# Fitting a nanobody to PTPN20, swap by swap

A protein surface that mixes oily side chains with charged ones poses an awkward problem. Covering the oily parts frees water, which is favorable, but covering a charge is costly unless it finds a new partner. A binder has to balance the two on our target, human tyrosine-protein phosphatase non-receptor type 20 (PTPN20).

Target sequence: IMQEFMALELKNLPGEFNSGNQPSNREKNRYRDILPYDSTRVPLGKSKDYINASYIRIVNCGEEYFYIATQGPLLSTIDDFWQMVLENNSNVIAMITREIEGGIIKCYHYWPISLKKPLELKHFRVFLENYQILQYFIIRMFQVVEKSTGTSHSVKQLQFTKWPDHGTPASADSFIKYIRYARKSHLTGPMVVHCSAGIGRTGVFLCVDVVFCAIVKNCSFNIMDIVAQMREQRSGMVQTKEQYHFCYDIVLEV

Starting nanobody (VHH): QVQLQESGGGLVQPGGSLRLSCAASGFTFSSYYMSWVRQAPGEGREWVSSISSSGSTIYYADSVKGRFTIARDNVKNTLYLLMDSLKSDDTAVYYCAKEGSYTEDSYPDYFDYWGQGTQVTVSS

Co-folded model of the target and the binder:
């Protein structure tokens, strides 16, 4: 396990970060050094505007699993985030962080706070239709209305609330249930998955989701290969050796 | 037919106590996690507590920890919630909920069956 992780860390990957490094895009990145590759970044609109987000396609046993891995939205990028979700027809957002952890802001509160008042965006209005606070995660149902056309889109957000401030969850069972529920909720477009930076916890989610799908289909899988595929499309996916080991721990528990 | 029937709600003063019960039938009660979920007027549903099938593992929401006690009786197929030190914020309809089966056709929700609920009102 450790040797595999170190081989992934030492692998040279060709890729450029020109869009994310432009001075005009500096304020759109939560972390200066965590950027999407130019080749896989998610473009916004016809002008292909910048958001810190990457398309991720993972192939296993002839099946392709499609995701958007992204940072936790900033106040300045909330409109961009919802535009990305809608333009890609995504119906599931998996949020693997609390807004504040250990006194540090990890993600801005990018959704409407109450059932009574929608979030007003430049081109959209986001309504909180329903929510359920569960033991390990919060389910929020949103209706997003495009102002120009009046068309509406349903989006389910699943916020995992029990990831510890340091390390990985002590019990894999809660995270397993969360991922399975997210997969069952998926209907359209890539799953949008984020934590704070969009590489650590996000990488674990994608890896485990692919492994679970492989197990259901009685197919082989290789965690090192899955993580290698992700890292080719967004730099540093599965950020720490503890997170990499946790991917294996989950598989052993299943 | 899965059926969950809550009882034991009522009006109580702040600091008071109540004991809620949930009678379960139509499934193998001892095989499933059971939960209490509450909903205050105009709010979404809030998870309160869960108990494992055997009763050996228990979870509480931070808002009720130290004040509420969940229990189950697998012989009587009954889930309990003992509520002490009640506050006005505890005013809600309390539902008994069954964790969904991973092998059945699933609903989009995490819990597949709910009771009708029992009203708890905490007011001075």
């Amino acid at each position: 396990i450790m040797q595999e992780f170190m081989a992934l860390e030492l692998k040279n990957l060709p890729g450029e970060f020109n869009s994310g490094n432009q001075p005009s895009n500096r304020e759109k990145n939560r972390y200066r050094d965590i950027l999407p590759y130019d080749s896989t970044r998610v473009p916004l609109g016809k002008s292909k505007d910048y958001i810190n987000a990457s398309y991720i396609r993972i192939v296993n046993c002839g099946e392709e699993y499609f995701y958007i891995a992204t940072q936790g939205p900033l106040l300045s990028t909330i409109d961009d985030f919802w535009q990305m979700v809608l333009e890609n027809n995504s119906n599931v957002i998996a949020m693997i962080t609390r807004e504040i952890e250990g006194g540090i802001i990890k993600c801005y509160h990018y959704w409407p706070i109450s059932l009574k008042k929608p979030l007003e965006l430049k081109h959209f209005r986001v309504f909180l239709e329903n929510y359920q606070i569960l033991q390990y995660f919060i389910i929020r149902m949103f209706q997003v209305v495009e102002k120009s056309t009046g068309t509406s889109h349903s989006v389910k957000q699943l916020q995992f609330t029990k990831w510890p401030d340091h390390g990985t969850p002590a019990s894999a069972d809660s995270f397993i249930k969360y991922i399975r529920y997210a997969r069952k909720s998926h209907l359209t477009g890539p799953m949008v998955v984020h934590c704070s930076a969009g590489i650590g916890r996000t990488g674990v989610f994608l890896c485990v989701d692919v492994v679970f799908c492989a197990i259901v289909k009685n197919c082989s899988f290789n965690i090192m290969d899955i993580v290698a595929q992700m890292r080719e499309q967004r730099s540093g996916m599965v950020q720490t050796k503890e997170q990499y080991h946790f991917c294996y721990d989950i598989v052993l528990e299943v | 037919q899965v059926q969950l029937q809550e009882s034991g709600g009522g009006l109580v003063q702040p600091g008071g106590s109540l004991r809620l019960s949930c009678a379960a039938s139509g499934f193998t009660f001892s095989s499933y996690y059971m939960s209490w979920v509450r909903q205050a007027p105009g709010e979404g549903r809030e998870w309160v507590s869960s108990i494992s099938s055997s009763g050996s593992t228990i979870y509480y929401a931070d808002s009720v920890k130290g004040r509420f006690t969940i229990a189950r009786d697998n012989v009587k197929n009954t889930l309990y919630l003992l509520m002490d030190s009640l506050k006005s914020d505890d005013t809600a309809v309390y539902y008994c909920a069954k964790e969904g089966s991973y092998t059945e056709d699933s609903y989009p929700d995490y819990f597949d069956y709910w009771g009708q609920g029992t009203q708890v009102t905490v007011s001075s």

Residues are numbered sequentially along each chain, not by an antibody scheme, and CDR1 to CDR3 are the nanobody's variable loops. All structures and binding outcomes here are computed, not measured. Each variant is made from the best design so far, beginning with one that has no reliable placement on the target.

## 1. Y102W

Problem: Y102W would impair recognition of the target. True?

Solution: Not true; predicted recognition stays equally poor. Tryptophan gives CDR3 a larger ring, but neither version docks convincingly, so the starting design stays.

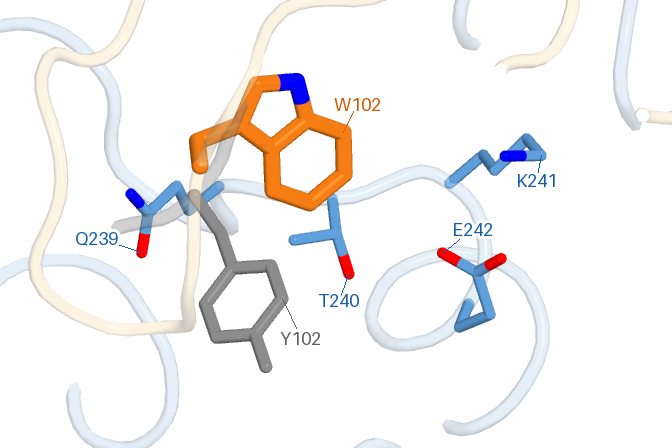
Y102W near target Q239, T240, K241 and E242, with the old binder overlaid on the new pose (old side chain gray, new orange, target residues blue). In every panel, a dashed line is a polar contact in that particular model; a bond that most other predictions lack is treated as absent in the text.

## 2. Y33R and T57S

Problem: What is the expected effect of Y33R with T57S on binding?

Solution: None is expected, and both swaps are dropped. Adding a positive charge to CDR1 and removing a methyl group from CDR2 leaves the nanobody without a settled position.

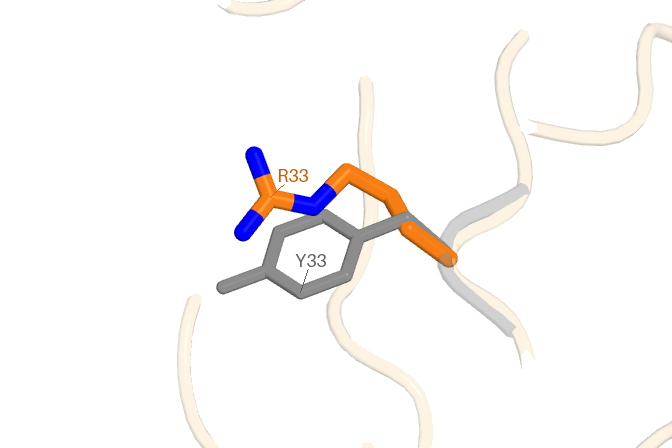
Y33R, with the old binder overlaid on the new pose and no target residue close enough to draw.

## 3. S101R

Problem: Which binds more tightly, the S101R variant or the best design so far?

Solution: Neither; the predictions are equally poor. A long, charged arginine in place of this small CDR3 serine yields no trustworthy interface and is not kept.

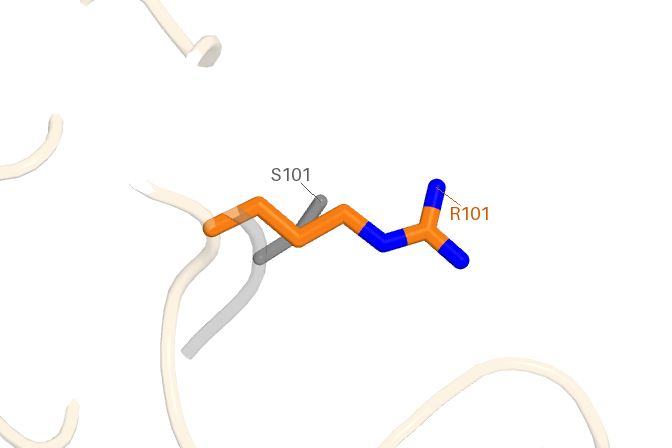
S101R, with no target residue near enough to show.

## 4. Y102W and E104L

Problem: Does the variant with Y102W and E104L bind less or more avidly?

Solution: Far more avidly, by prediction, and both swaps carry forward. A credible complex now appears. Binder W102 rests against target K177 and Y181. Binder L104 nestles among target R180, F212, I215, V216 and V254, and its backbone hydrogen-bonds to R180.

This largely oily patch probably suits leucine much better than charged glutamate. Since Y102W alone does not help, E104L makes the difference here, though it may need the tryptophan alongside it.

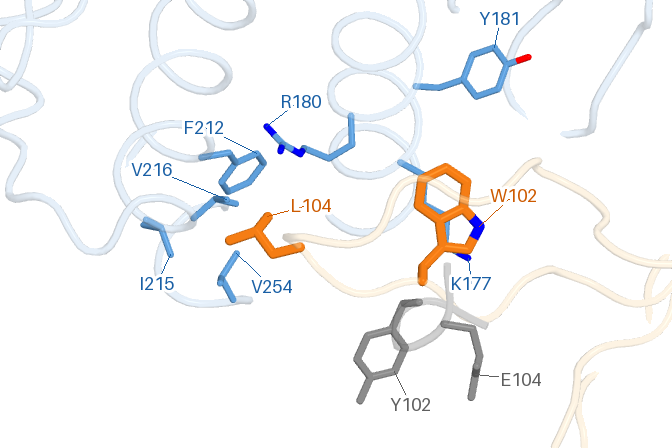
E104L and Y102W with target K177, R180, Y181, F212, I215, V216 and V254, the old binder overlaid on the new pose.

## 5. I58T and S106D

Problem: Do I58T and S106D leave affinity intact?

Solution: Yes, predicted affinity is about the same, and neither is kept. Neither position, in CDR2 and CDR3 respectively, touches the target consistently before or after. Elsewhere, binder Y107 gains a hydrogen bond to the backbone of target K184, while binder W102 loses contact with target K177.

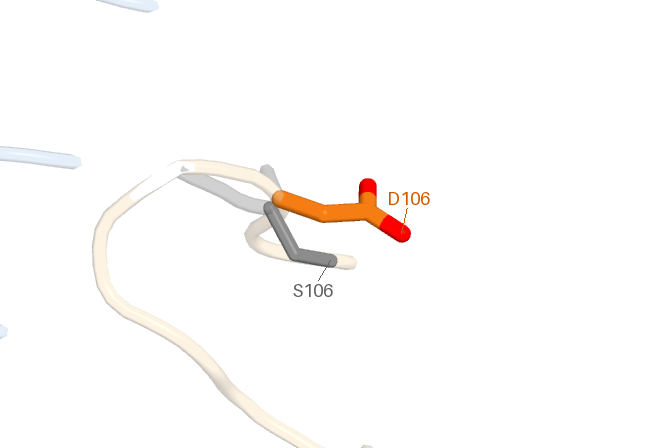
S106D, with no target residue within drawing range.

## 6. Y33A, W102Y and L104F

Problem: Y33A, W102Y and L104F together would impair recognition. True?

Solution: True; predicted recognition falls sharply, and the variant is discarded. It no longer docks reliably. Binder Y33 has no steady contact to lose, so suspicion falls on W102 and L104, which both press against target helices. This variant cannot separate the three effects.

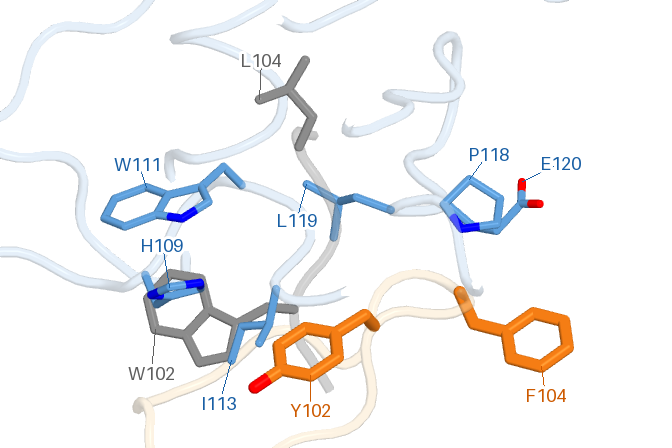
W102Y and L104F with target H109, W111, I113, P118, L119 and E120, the old binder overlaid on the new pose.

## 7. W102I, D105I and Y107D

Problem: What should W102I, D105I and Y107D do to binding?

Solution: They are expected to diminish it greatly, and none is kept. Beforehand, binder W102 touches target K177 and Y181, binder D105 touches target V216, and binder Y107 both leans on and hydrogen-bonds to target R180 and K184. Afterward, no dependable complex forms. Losing two aromatic rings may remove too much packing, but no single swap can be blamed.

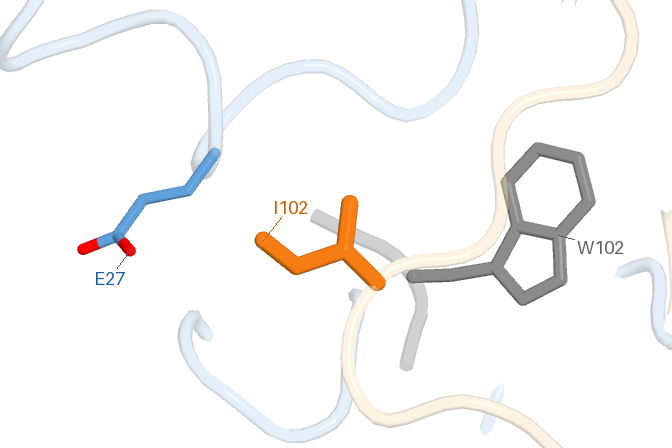
W102I near target E27, with the old binder overlaid on the new pose.

## 8. T57S, Y59D and L104F

Problem: Which binds more tightly, the variant with T57S, Y59D and L104F or the best design so far?

Solution: Neither; they are modelled as about equivalent, so nothing carries forward. Binder position 57 makes no steady contact either way, while position 59 trades packing against target Q135 for a hydrogen bond. Binder F104 occupies leucine's patch and also reaches target I176, but loses the backbone bond to R180.

Binder Y107 shifts its packing from target R180 to K177 and Y181, and binder E99 and D109 lose their salt bridges. Gains and losses may cancel. Phenylalanine's acceptability here suggests that L104F alone does not explain variant 6.

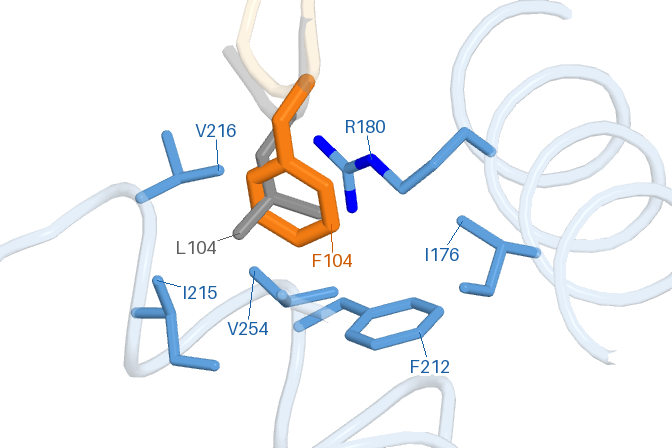
L104F among target I176, R180, F212, I215, V216 and V254.

## 9. Y59D and Y107F

Problem: With Y59D and Y107F, does the nanobody bind less or more avidly?

Solution: More avidly, as computed, and both swaps are kept. Binder D59 retains tyrosine's contact with target Q135 and adds a hydrogen bond, a natural pairing of carboxylate and amide. Binder F107 still lies against target K184, but gives up its hydrogen bonds and its contact with R180.

The contacts do not fully explain the gain, since the Q135 bond also appears in variant 8 without a net benefit. Neither swap is tested alone.

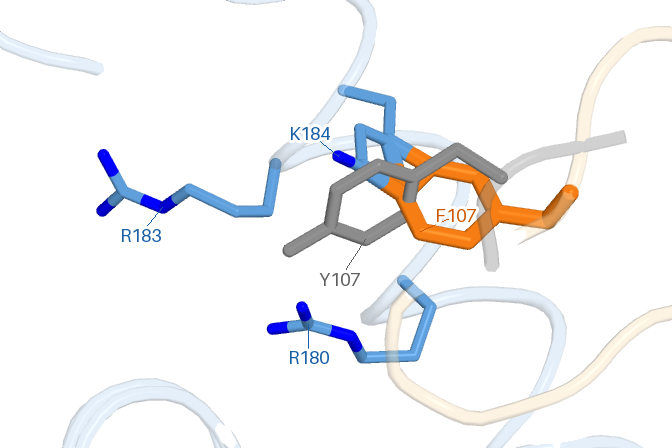
Y107F beside target R180, R183 and K184.

## 10. I58T

Problem: Does I58T leave affinity intact?

Solution: Yes, modelled affinity hardly moves, and the swap is dropped. Neither isoleucine nor the more polar threonine engages the target steadily, as in variant 5.

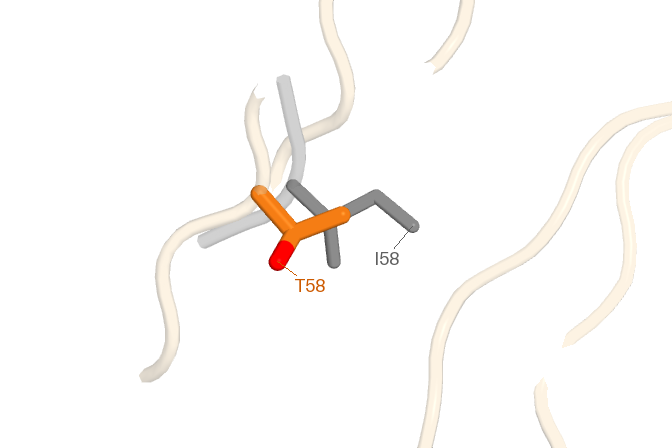
I58T, with no target residue close enough to draw.

## 11. Y113S

Problem: Y113S would impair recognition. True?

Solution: Not true; predicted recognition stays steady, and Y113 remains. Neither side chain at this end of CDR3 makes lasting contact. Binder D105 gains a backbone hydrogen bond to target K184 and binder F107 meets target K177, without evident benefit.

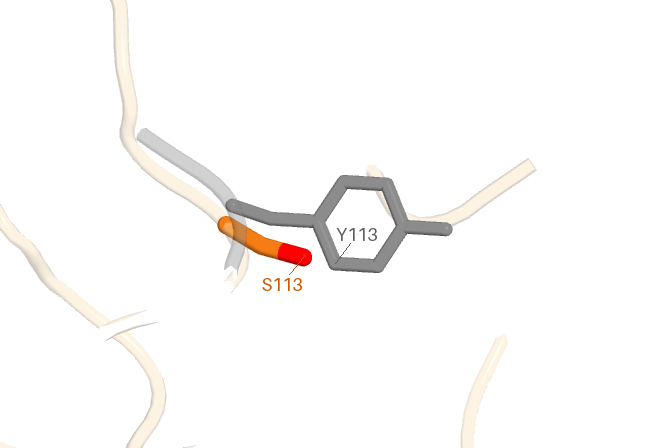
Y113S, with no target residue near enough to show.

## 12. F107L

Problem: What is the expected effect of F107L on binding?

Solution: It is expected to enhance binding slightly, and it carries forward. Where phenylalanine touches only target K184, leucine contacts R180, Y181 and K184, and restores the backbone hydrogen bond to K184. A smaller, branched side chain may settle more easily than a flat ring among the hydrocarbon stems of arginine and lysine.

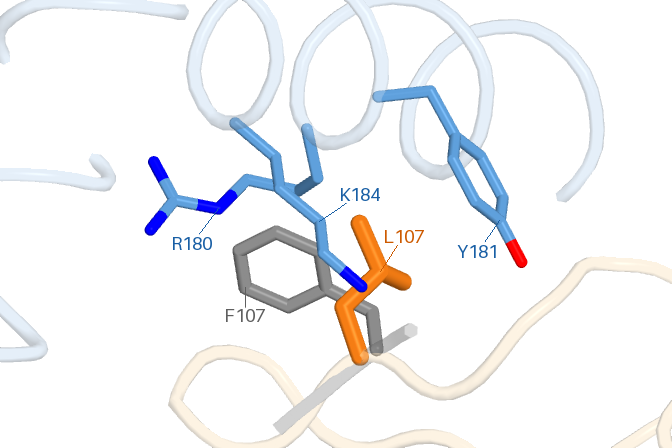
F107L against target R180, Y181 and K184.

## 13. Y33R and D105Y

Problem: Which binds more tightly, the variant with Y33R and D105Y or the best design so far?

Solution: The variant is predicted to, and both swaps are kept. Binder R33 hydrogen-bonds to target Q135, where tyrosine has no steady partner. Binder Y105 touches target V216, as aspartate does, but a ring plausibly suits that oily neighbor better than a charge.

Elsewhere, binder D59 regains packing against target Q135, and target K184 gains a backbone hydrogen bond with binder P108 and a salt bridge with binder D109. Either swap, or both, could be responsible.

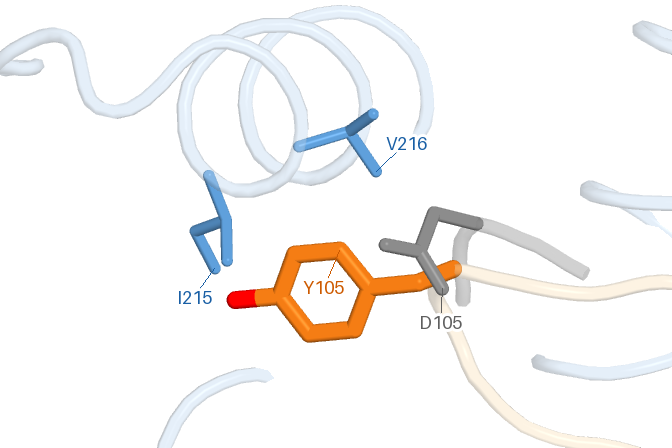
D105Y beside target I215 and V216.

## 14. D59S, W102Y and D109V

Problem: Does the variant with D59S, W102Y and D109V bind less or more avidly?

Solution: Far less avidly, by prediction, and it is set aside. The swaps replace the binder's D59 at target Q135, its W102 at target I176 and K177, and its salt bridge partner for target K184. No reliable placement survives. Once again, losing W102 accompanies a collapse, though never as the only change.

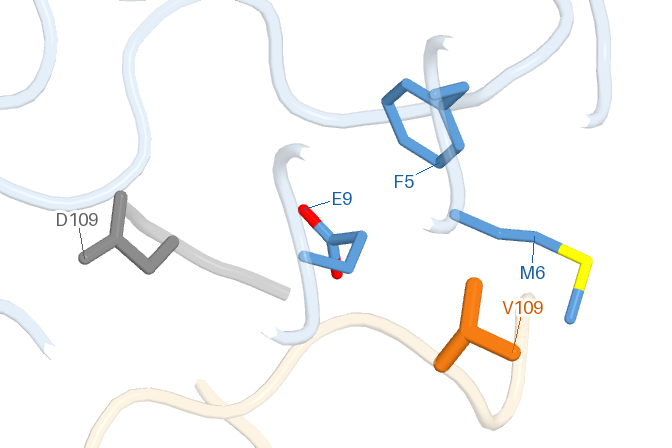
D109V near target F5, M6 and E9, with the old binder overlaid on the new pose.

## 15. L107I and D109Q

Problem: Do L107I and D109Q leave affinity intact?

Solution: No, predicted affinity drops, and neither is kept. Binder I107 holds on to target R180 and the backbone bond to K184, but stops packing against Y181 and K184. Neutral binder Q109 cannot form aspartate's salt bridge to K184. Binder E99 also loses its bridge to target K177, and binder Y110 lets go of target Y181. Altered branching, lost charge or both may unsettle the loop.

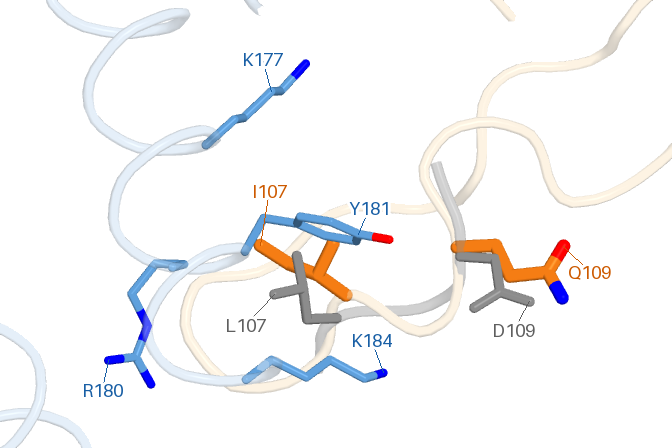
L107I and D109Q with target K177, R180, Y181 and K184.

## The resulting design

Variant 13 is the best overall, with far better predicted binding than the start. It carries Y33R, Y59D, Y102W, E104L, D105Y and Y107L.

Final sequence: QVQLQESGGGLVQPGGSLRLSCAASGFTFSSYRMSWVRQAPGEGREWVSSISSSGSTIDYADSVKGRFTIARDNVKNTLYLLMDSLKSDDTAVYYCAKEGSWTLYSLPDYFDYWGQGTQVTVSS

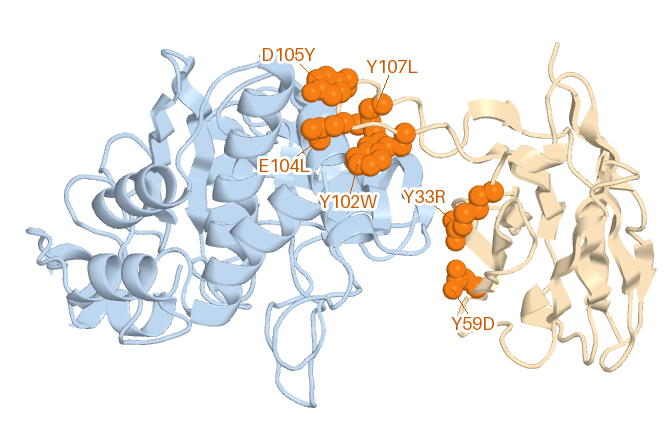
The final complex, with the target pale blue, the binder pale orange and side chains that differ from the start as orange spheres.

## What PTPN20 wants from a binder

The predictions favor a CDR3 that lays hydrophobic side chains against the target's helices. Binder position 104 takes leucine, or apparently phenylalanine, at target F212, I215 and V216, with binder Y105 alongside. Binder W102 covers target I176 and K177, and leucine is narrowly preferred to phenylalanine at position 107.

Polar partners surround that core: binder E99 and D109 pair with target K177 and K184, while binder R33 and D59 hydrogen-bond to target Q135. Binder framework residues 43 to 47 run along target residues 131 to 135, and binder Y110 and F111 cover target L134, although no swap tests these residues or E99.

Binder positions 57, 58, 106 and 113 offer little with the swaps tried. The predictions argue against glutamate at 104 and, on the evidence of combined swaps only, against replacing W102 or removing the negative charge at 109.